# Reading the interface between a minibinder and a plasmid maintenance protein

The target, a plasmid maintenance system killer protein from Bacteroidales: MNVVILDPDLDELLHTKKNKRYRKVERSKKLWEGLERTIQLMESVKNIDKLHEYSFLHYEKLKHGSYKGKSSVRIANGAIERLIFSENENGIEVYIIELNDTHYGNKR

The starting binder, a helical miniprotein of 83 residues: GVDERELRKYAGRLLRAVIRNNPAAALVSEEEVYRALRRDFSDGELESMLRALREGDVEAGIADFLRVKPVILRLVDRKLGLQ

This is the structural model for those sequences.
């Protein structure tokens, strides 16, 4: 899929390996490598429906809250962090909104 | 007007977003994207794009990316045609 990073802080983290908002990821080899591998996996699949083939992603379409209608995946085993994204009509392009660690409850 | 430093950072982010799915776009510089944005959009349009980014307006951010992507792809085409 085409993966577009809309979040300026996440773009900075991926580009420079440093960012104040995502300092936990910067400081954690597990989270940093998980983030990169997850984005690479998303880039390698044909469309969003293929994400269901990877049970470890826990891909879901969110039904409630400020992220209603957005999609999420996990980036590392045992981590609470999730990539939040939306997709275009045919599911071949995705727009990464943020990396969330609040379980969707604290975001407005 | 338009904050030049902020617009240059935005140009860099847009270019990286295009490179991720179009590796040939690495032939285009951030400066070239910045100049193309200044050429192809009014100050009002550019300010609106930067405001959407500052305010975290996701739907506007997606729409703005889709308006700029063709501009960047045209720059890529010119680089390939000059080879």

The site combines helical target residues, including P8, D11, H15 and E43, with strand residues, including N2 to I5, K70, E93, Y95 and I97. The binder meets it mainly through helix 1, which presents R13, R16, R20 and N21, and helix 5, which presents V58, E59, I62, F65 and K69.

All structures and outcomes here are computed predictions, and none has been checked by experiment. Each step makes a mutation in the parent sequence, meaning the best design so far, and is judged against it.

## Helix 5 at the strands, helix 1 at target D11

Step 1, F65->A, gives a poorer predicted binder. In the parent sequence, this helix 5 phenylalanine rests against target V4, whereas the alanine variant cannot be placed on the target with confidence. A methyl group is probably too small to cover the valine as the ring does.

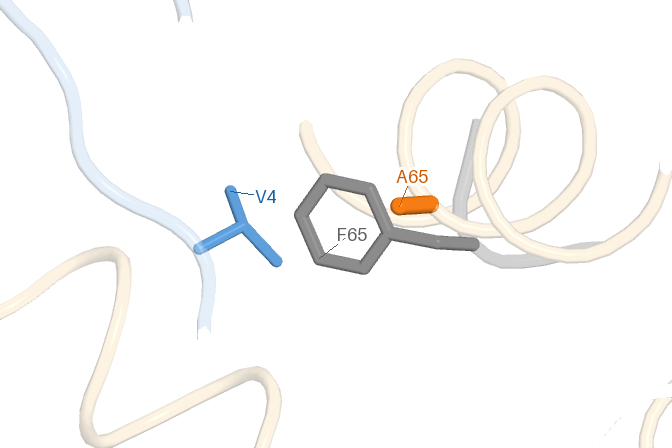
F65->A beside target V4, with the old side chain in gray, the new one in orange and the target residue in blue. In every panel, a dashed line is a polar contact in that particular model; some don't hold up in repeat predictions, and the text doesn't count them.

Step 2 changes the next residue, L66->H, and the result is a better predicted binder. Leucine only grazes target E93 and Y95, while histidine forms hydrogen bonds with both. A polar ring seems a better match for a carboxylate and a hydroxyl than a hydrocarbon is. H66 joins the parent sequence.

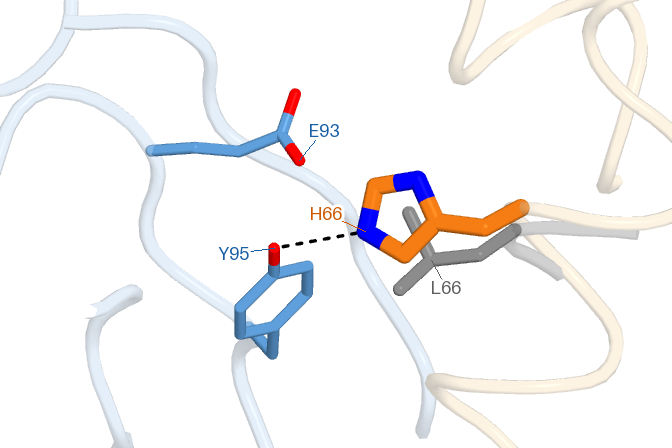
L66->H with target E93 and Y95.

With R16->G in helix 1, step 3 yields a far poorer predicted binder. The arginine forms a salt bridge with target D11 and lies against target H15; with glycine, no reliable binding arrangement emerges. Glycine removes the side chain and also tends to loosen helices, so either effect could contribute.

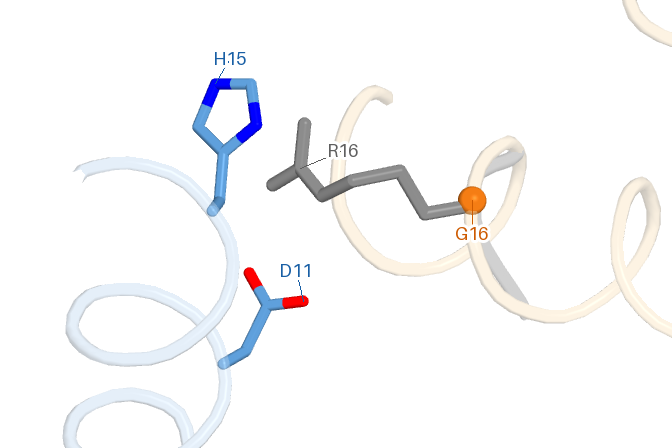
R16->G, laid onto the pose of the parent sequence, with target D11 and H15.

Step 4, F65->N, produces a much poorer predicted binder. A short amide replaces the ring that covers target V4, and the binder's placement becomes uncertain. As with alanine, the likely cost is lost nonpolar surface.

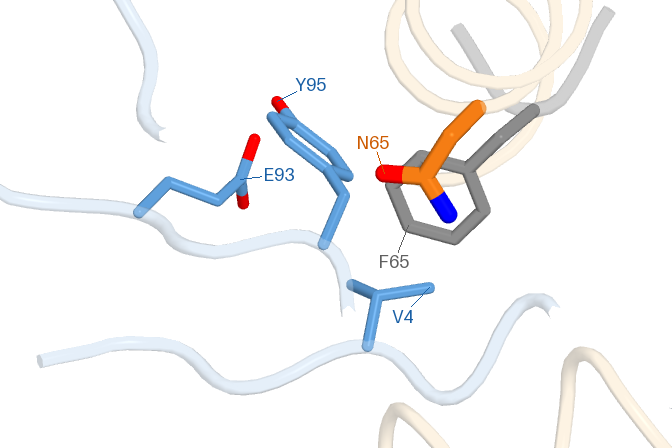
F65->N with target V4, E93 and Y95.

In step 5, the R16->Y variant is a far poorer predicted binder. Its modelled complex is too doubtful for contacts to be read. Tyrosine is large but neutral, which suggests that bulk cannot replace arginine's charge pairing with target D11.

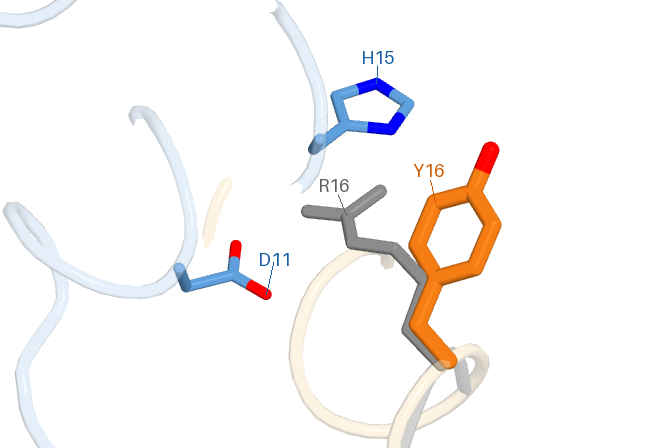
R16->Y, overlaid on the pose of the parent sequence, with target D11 and H15.

## Helix 4 and the target-facing sides of helices 1 and 5

Step 6 makes E47->R in helix 4, and the variant is about as good a predicted binder as the parent sequence. Neither side chain keeps a consistent contact with the target, which may be why even a charge reversal matters so little. E47 stays.

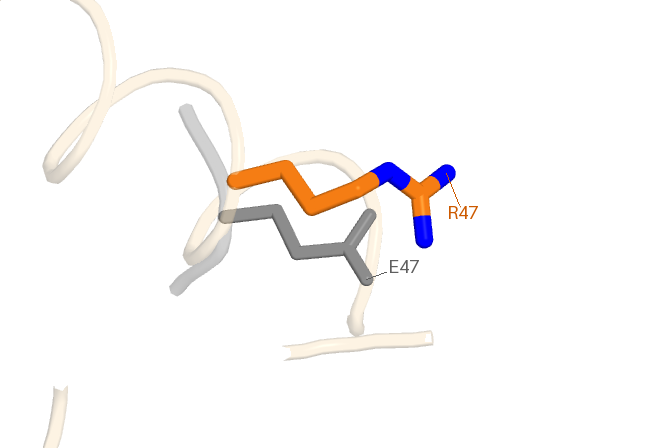
E47->R, with no target residue near enough to be drawn.

F65->P, in step 7, makes for a far poorer predicted binder. The ring that meets target V4 is gone, and no dependable complex is found. Proline also lacks the backbone NH used in helical hydrogen bonding, so it may distort helix 5.

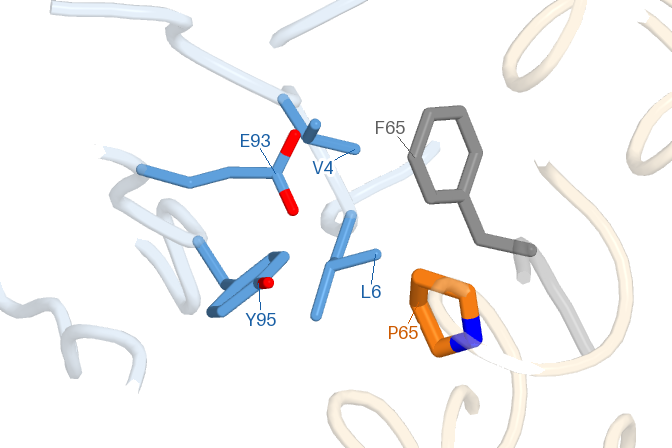
F65->P with target V4, L6, E93 and Y95.

Step 8 introduces R16->W, and this is a much poorer predicted binder. Arginine engages target D11 and H15, but the tryptophan variant has no well-defined position on the target. A rigid, uncharged indole is presumably a poor substitute for a flexible cation beside an aspartate.

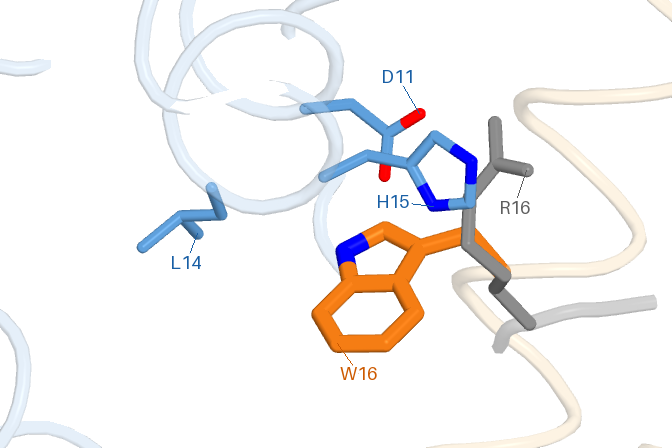
R16->W with target D11, L14 and H15.

Step 9, I62->A in helix 5, gives a far poorer predicted binder. Isoleucine nestles against target L6 and Y95, and trimming it leaves the docking uncertain. Alanine probably leaves a gap between these nonpolar surfaces. The parent sequence still carries only L66->H.

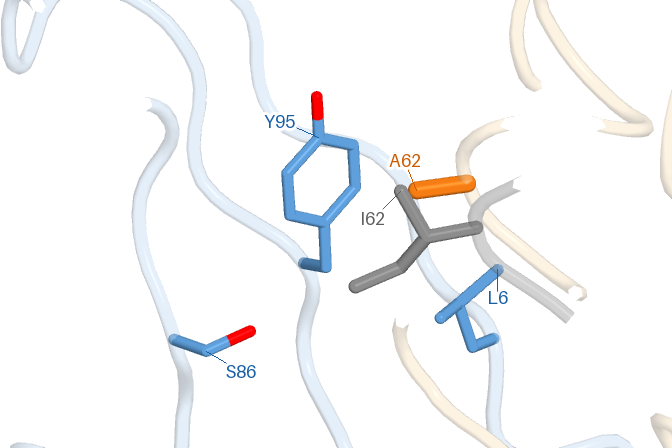
I62->A with target L6, S86 and Y95.

## Around target V4 and E93

The mutation in step 10 is F65->Y, which yields a better predicted binder. Tyrosine sits against target V4 just as phenylalanine does, keeping the aromatic ring that alanine, asparagine and proline lack. Its hydroxyl has no identified partner, so the contacts do not explain the gain. Y65 is carried forward.

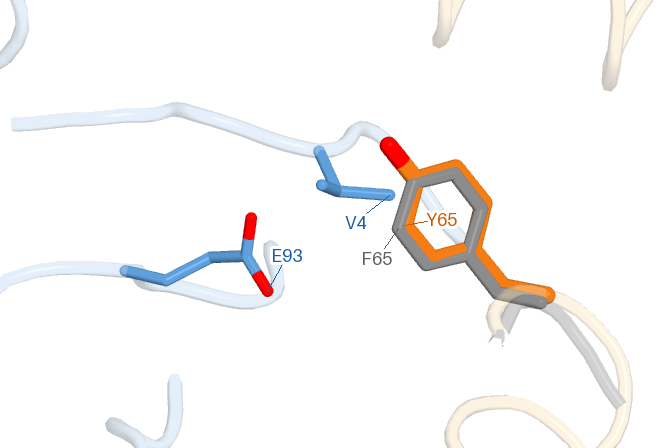
F65->Y with target V4 and E93.

After H66->I in step 11, the design is a far poorer predicted binder. The hydrogen bonds to target E93 and Y95 give way to a glancing contact with Y95. Binder K69 gains a salt bridge with target E93, but this evidently does not compensate. Both leucine and isoleucine fare worse than histidine here, pointing to hydrogen bonding as the useful property.

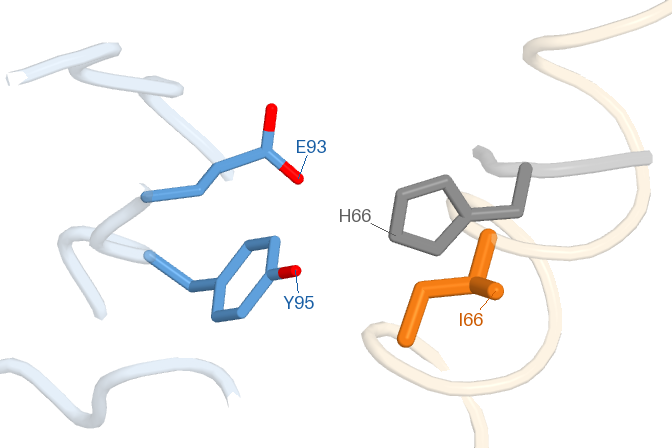
H66->I with target E93 and Y95.

Step 12, N21->Q in helix 1, results in a poorer predicted binder. Both amides lie against target N2, but asparagine hydrogen-bonds to the backbone of target V3, whereas glutamine bonds to target E93. One extra methylene thus changes the partner. A strand's backbone is relatively fixed, so the original bond may position the binder more precisely.

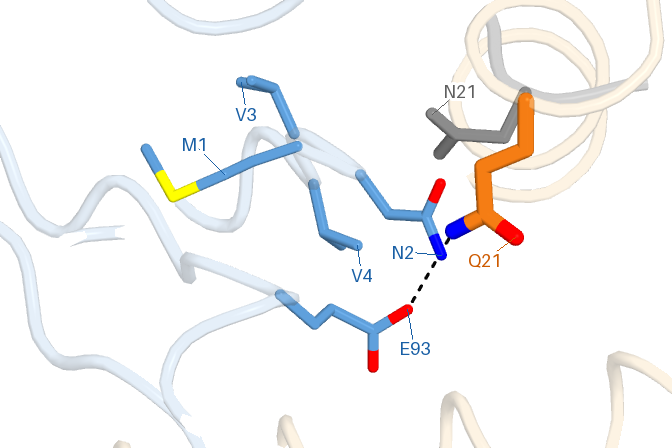
N21->Q with target M1, N2, V3, V4 and E93.

## Around target L6, P8 and D11

Step 13 brings L14->R to helix 1 and gives a better predicted binder. Leucine has no lasting contact with the target, and arginine only brushes target L6. So light a touch hardly accounts for the result, and the cause remains open. R14 enters the parent sequence alongside Y65 and H66.

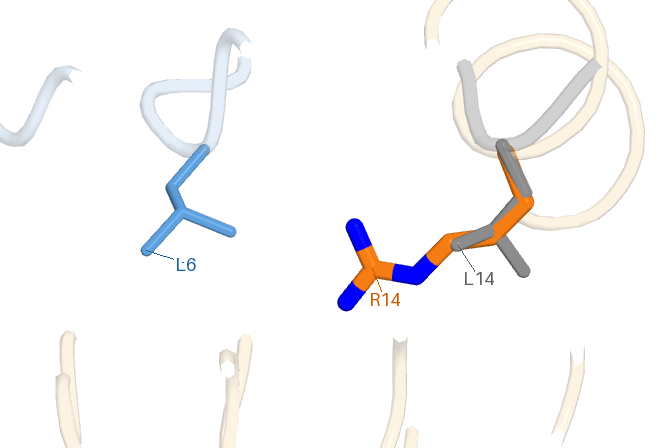
L14->R with target L6.

Step 14 repeats R16->Y in this updated parent sequence, and the variant is a far poorer predicted binder. This time the contacts can be read: tyrosine leans on target D11 and H15, but the salt bridge is absent. Touching the same residues appears insufficient without the positive charge.

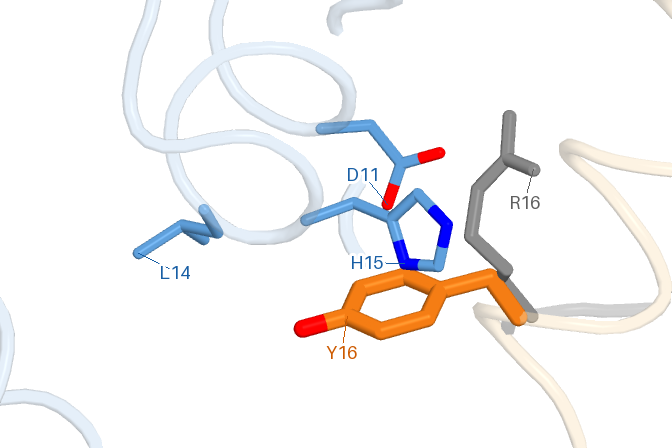
R16->Y with target D11, L14 and H15.

In step 15, I62->Y makes a much poorer predicted binder. Isoleucine's fit against target L6 and Y95 is replaced by a complex that cannot be modelled reliably. Since both a smaller and a larger residue do badly, this spot probably suits a medium-sized nonpolar side chain.

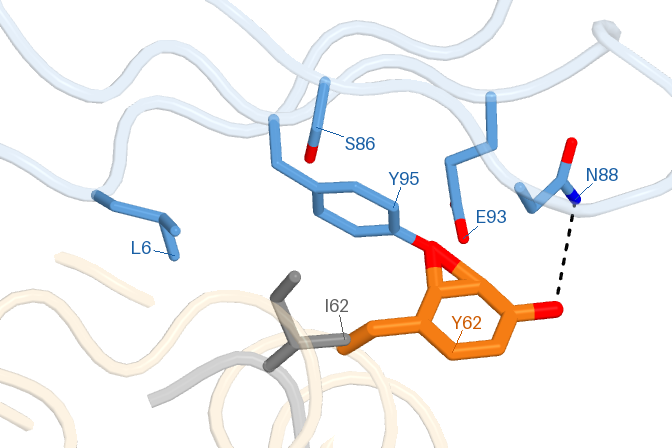
I62->Y with target L6, S86, N88, E93 and Y95.

R16->N is the mutation in step 16, and it leaves a far poorer predicted binder. Asparagine still meets target H15 and hydrogen-bonds to target D11, while binder I62 loses contact with target L6. A neutral hydrogen bond apparently cannot stand in for the salt bridge, a reading consistent with every replacement tried at position 16.

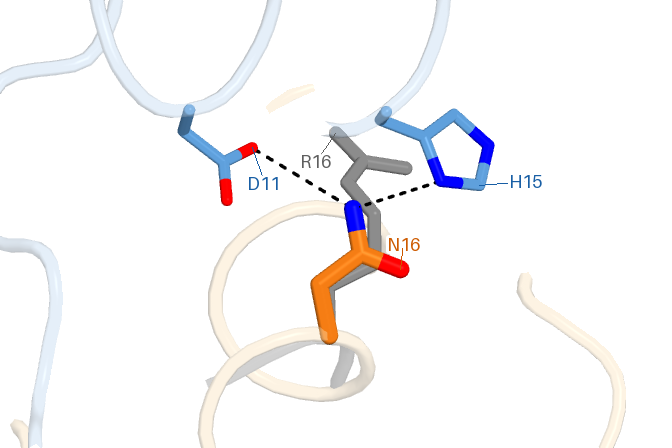
R16->N with target D11 and H15.

Step 17, R13->V in helix 1, produces a better predicted binder. In the parent sequence at this point, R13 touches only target P8; valine fits against both P8 and D11. Binder R16 also settles against target D11, although binder I62 loses touch with target L6. The compact valine may let helix 1 sit more snugly on the target's helix. V13 is kept.

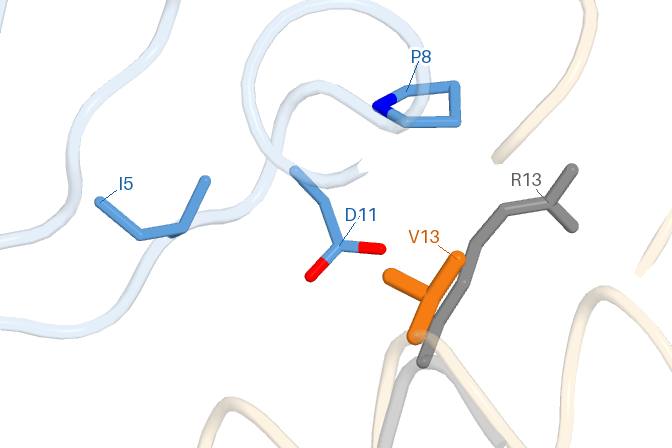
R13->V with target I5, P8 and D11.

With A17->F, also in helix 1, step 18 gives a far poorer predicted binder. Alanine just skims target V3, V4 and I5, while phenylanaline presses on target V4, I5, L6 and D11. Meanwhile, binder V13 loses target P8 and binder R20 loses target V3. The ring likely acts as a wedge, making its own contacts at the expense of its neighbours.

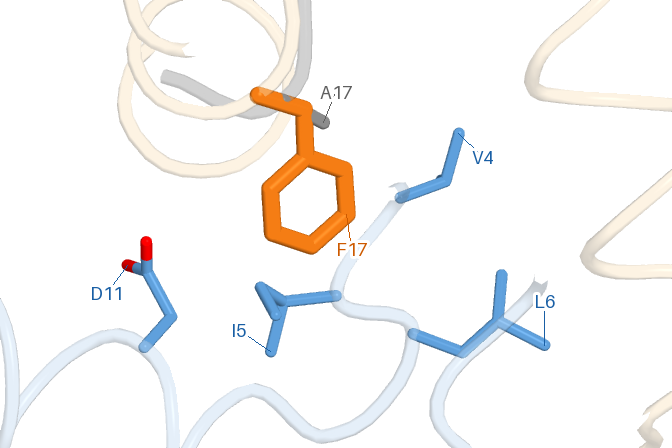
A17->F with target V4, I5, L6 and D11.

## The interface as a whole

The best design comes from step 17 and carries R13->V + L14->R + F65->Y + L66->H. It is a far better predicted binder than the start, and its interface is modelled with confidence.

Its sequence: GVDERELRKYAGVRLRAVIRNNPAAALVSEEEVYRALRRDFSDGELESMLRALREGDVEAGIADYHRVKPVILRLVDRKLGLQ

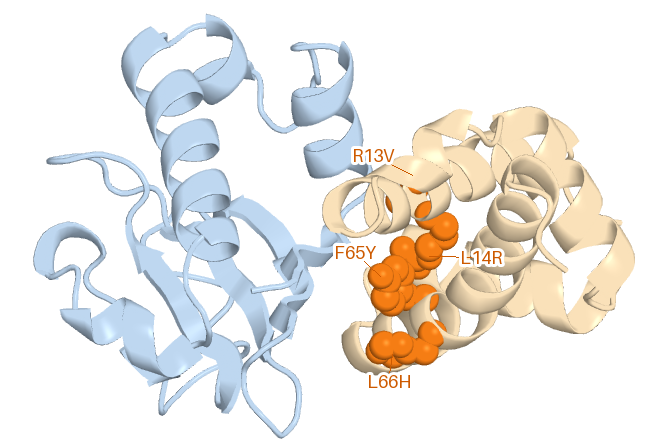
The whole final complex, with the target in pale blue, the binder in pale orange and the side chains that differ from the start as orange spheres.

On binder helix 1, the predictions favor arginine at 16, paired with target D11 and lying against target H15. Around it they prefer compact residues: valine at 13 against target P8 and D11, alanine at 17, and asparagine at 21 for the backbone of target V3. Arginine is preferred to leucine at 14, for reasons the contacts leave unclear.

On helix 5, they favor isoleucine at 62 against target Y95, an aromatic ring at 65 over target V4, preferably tyrosine, and histidine at 66, whose hydrogen bond to target Y95 persists in the best design. Binder R20 forms a salt bridge with target E43, and binder L53 and V58 cover target P8 and I97 respectively, but no step tests these positions.

The changes to avoid, by these predictions, are a neutral residue at 16, a bulky ring at 17, a longer amide at 21, a much smaller or larger side chain at 62, loss of the ring at 65, and a purely aliphatic side chain at 66.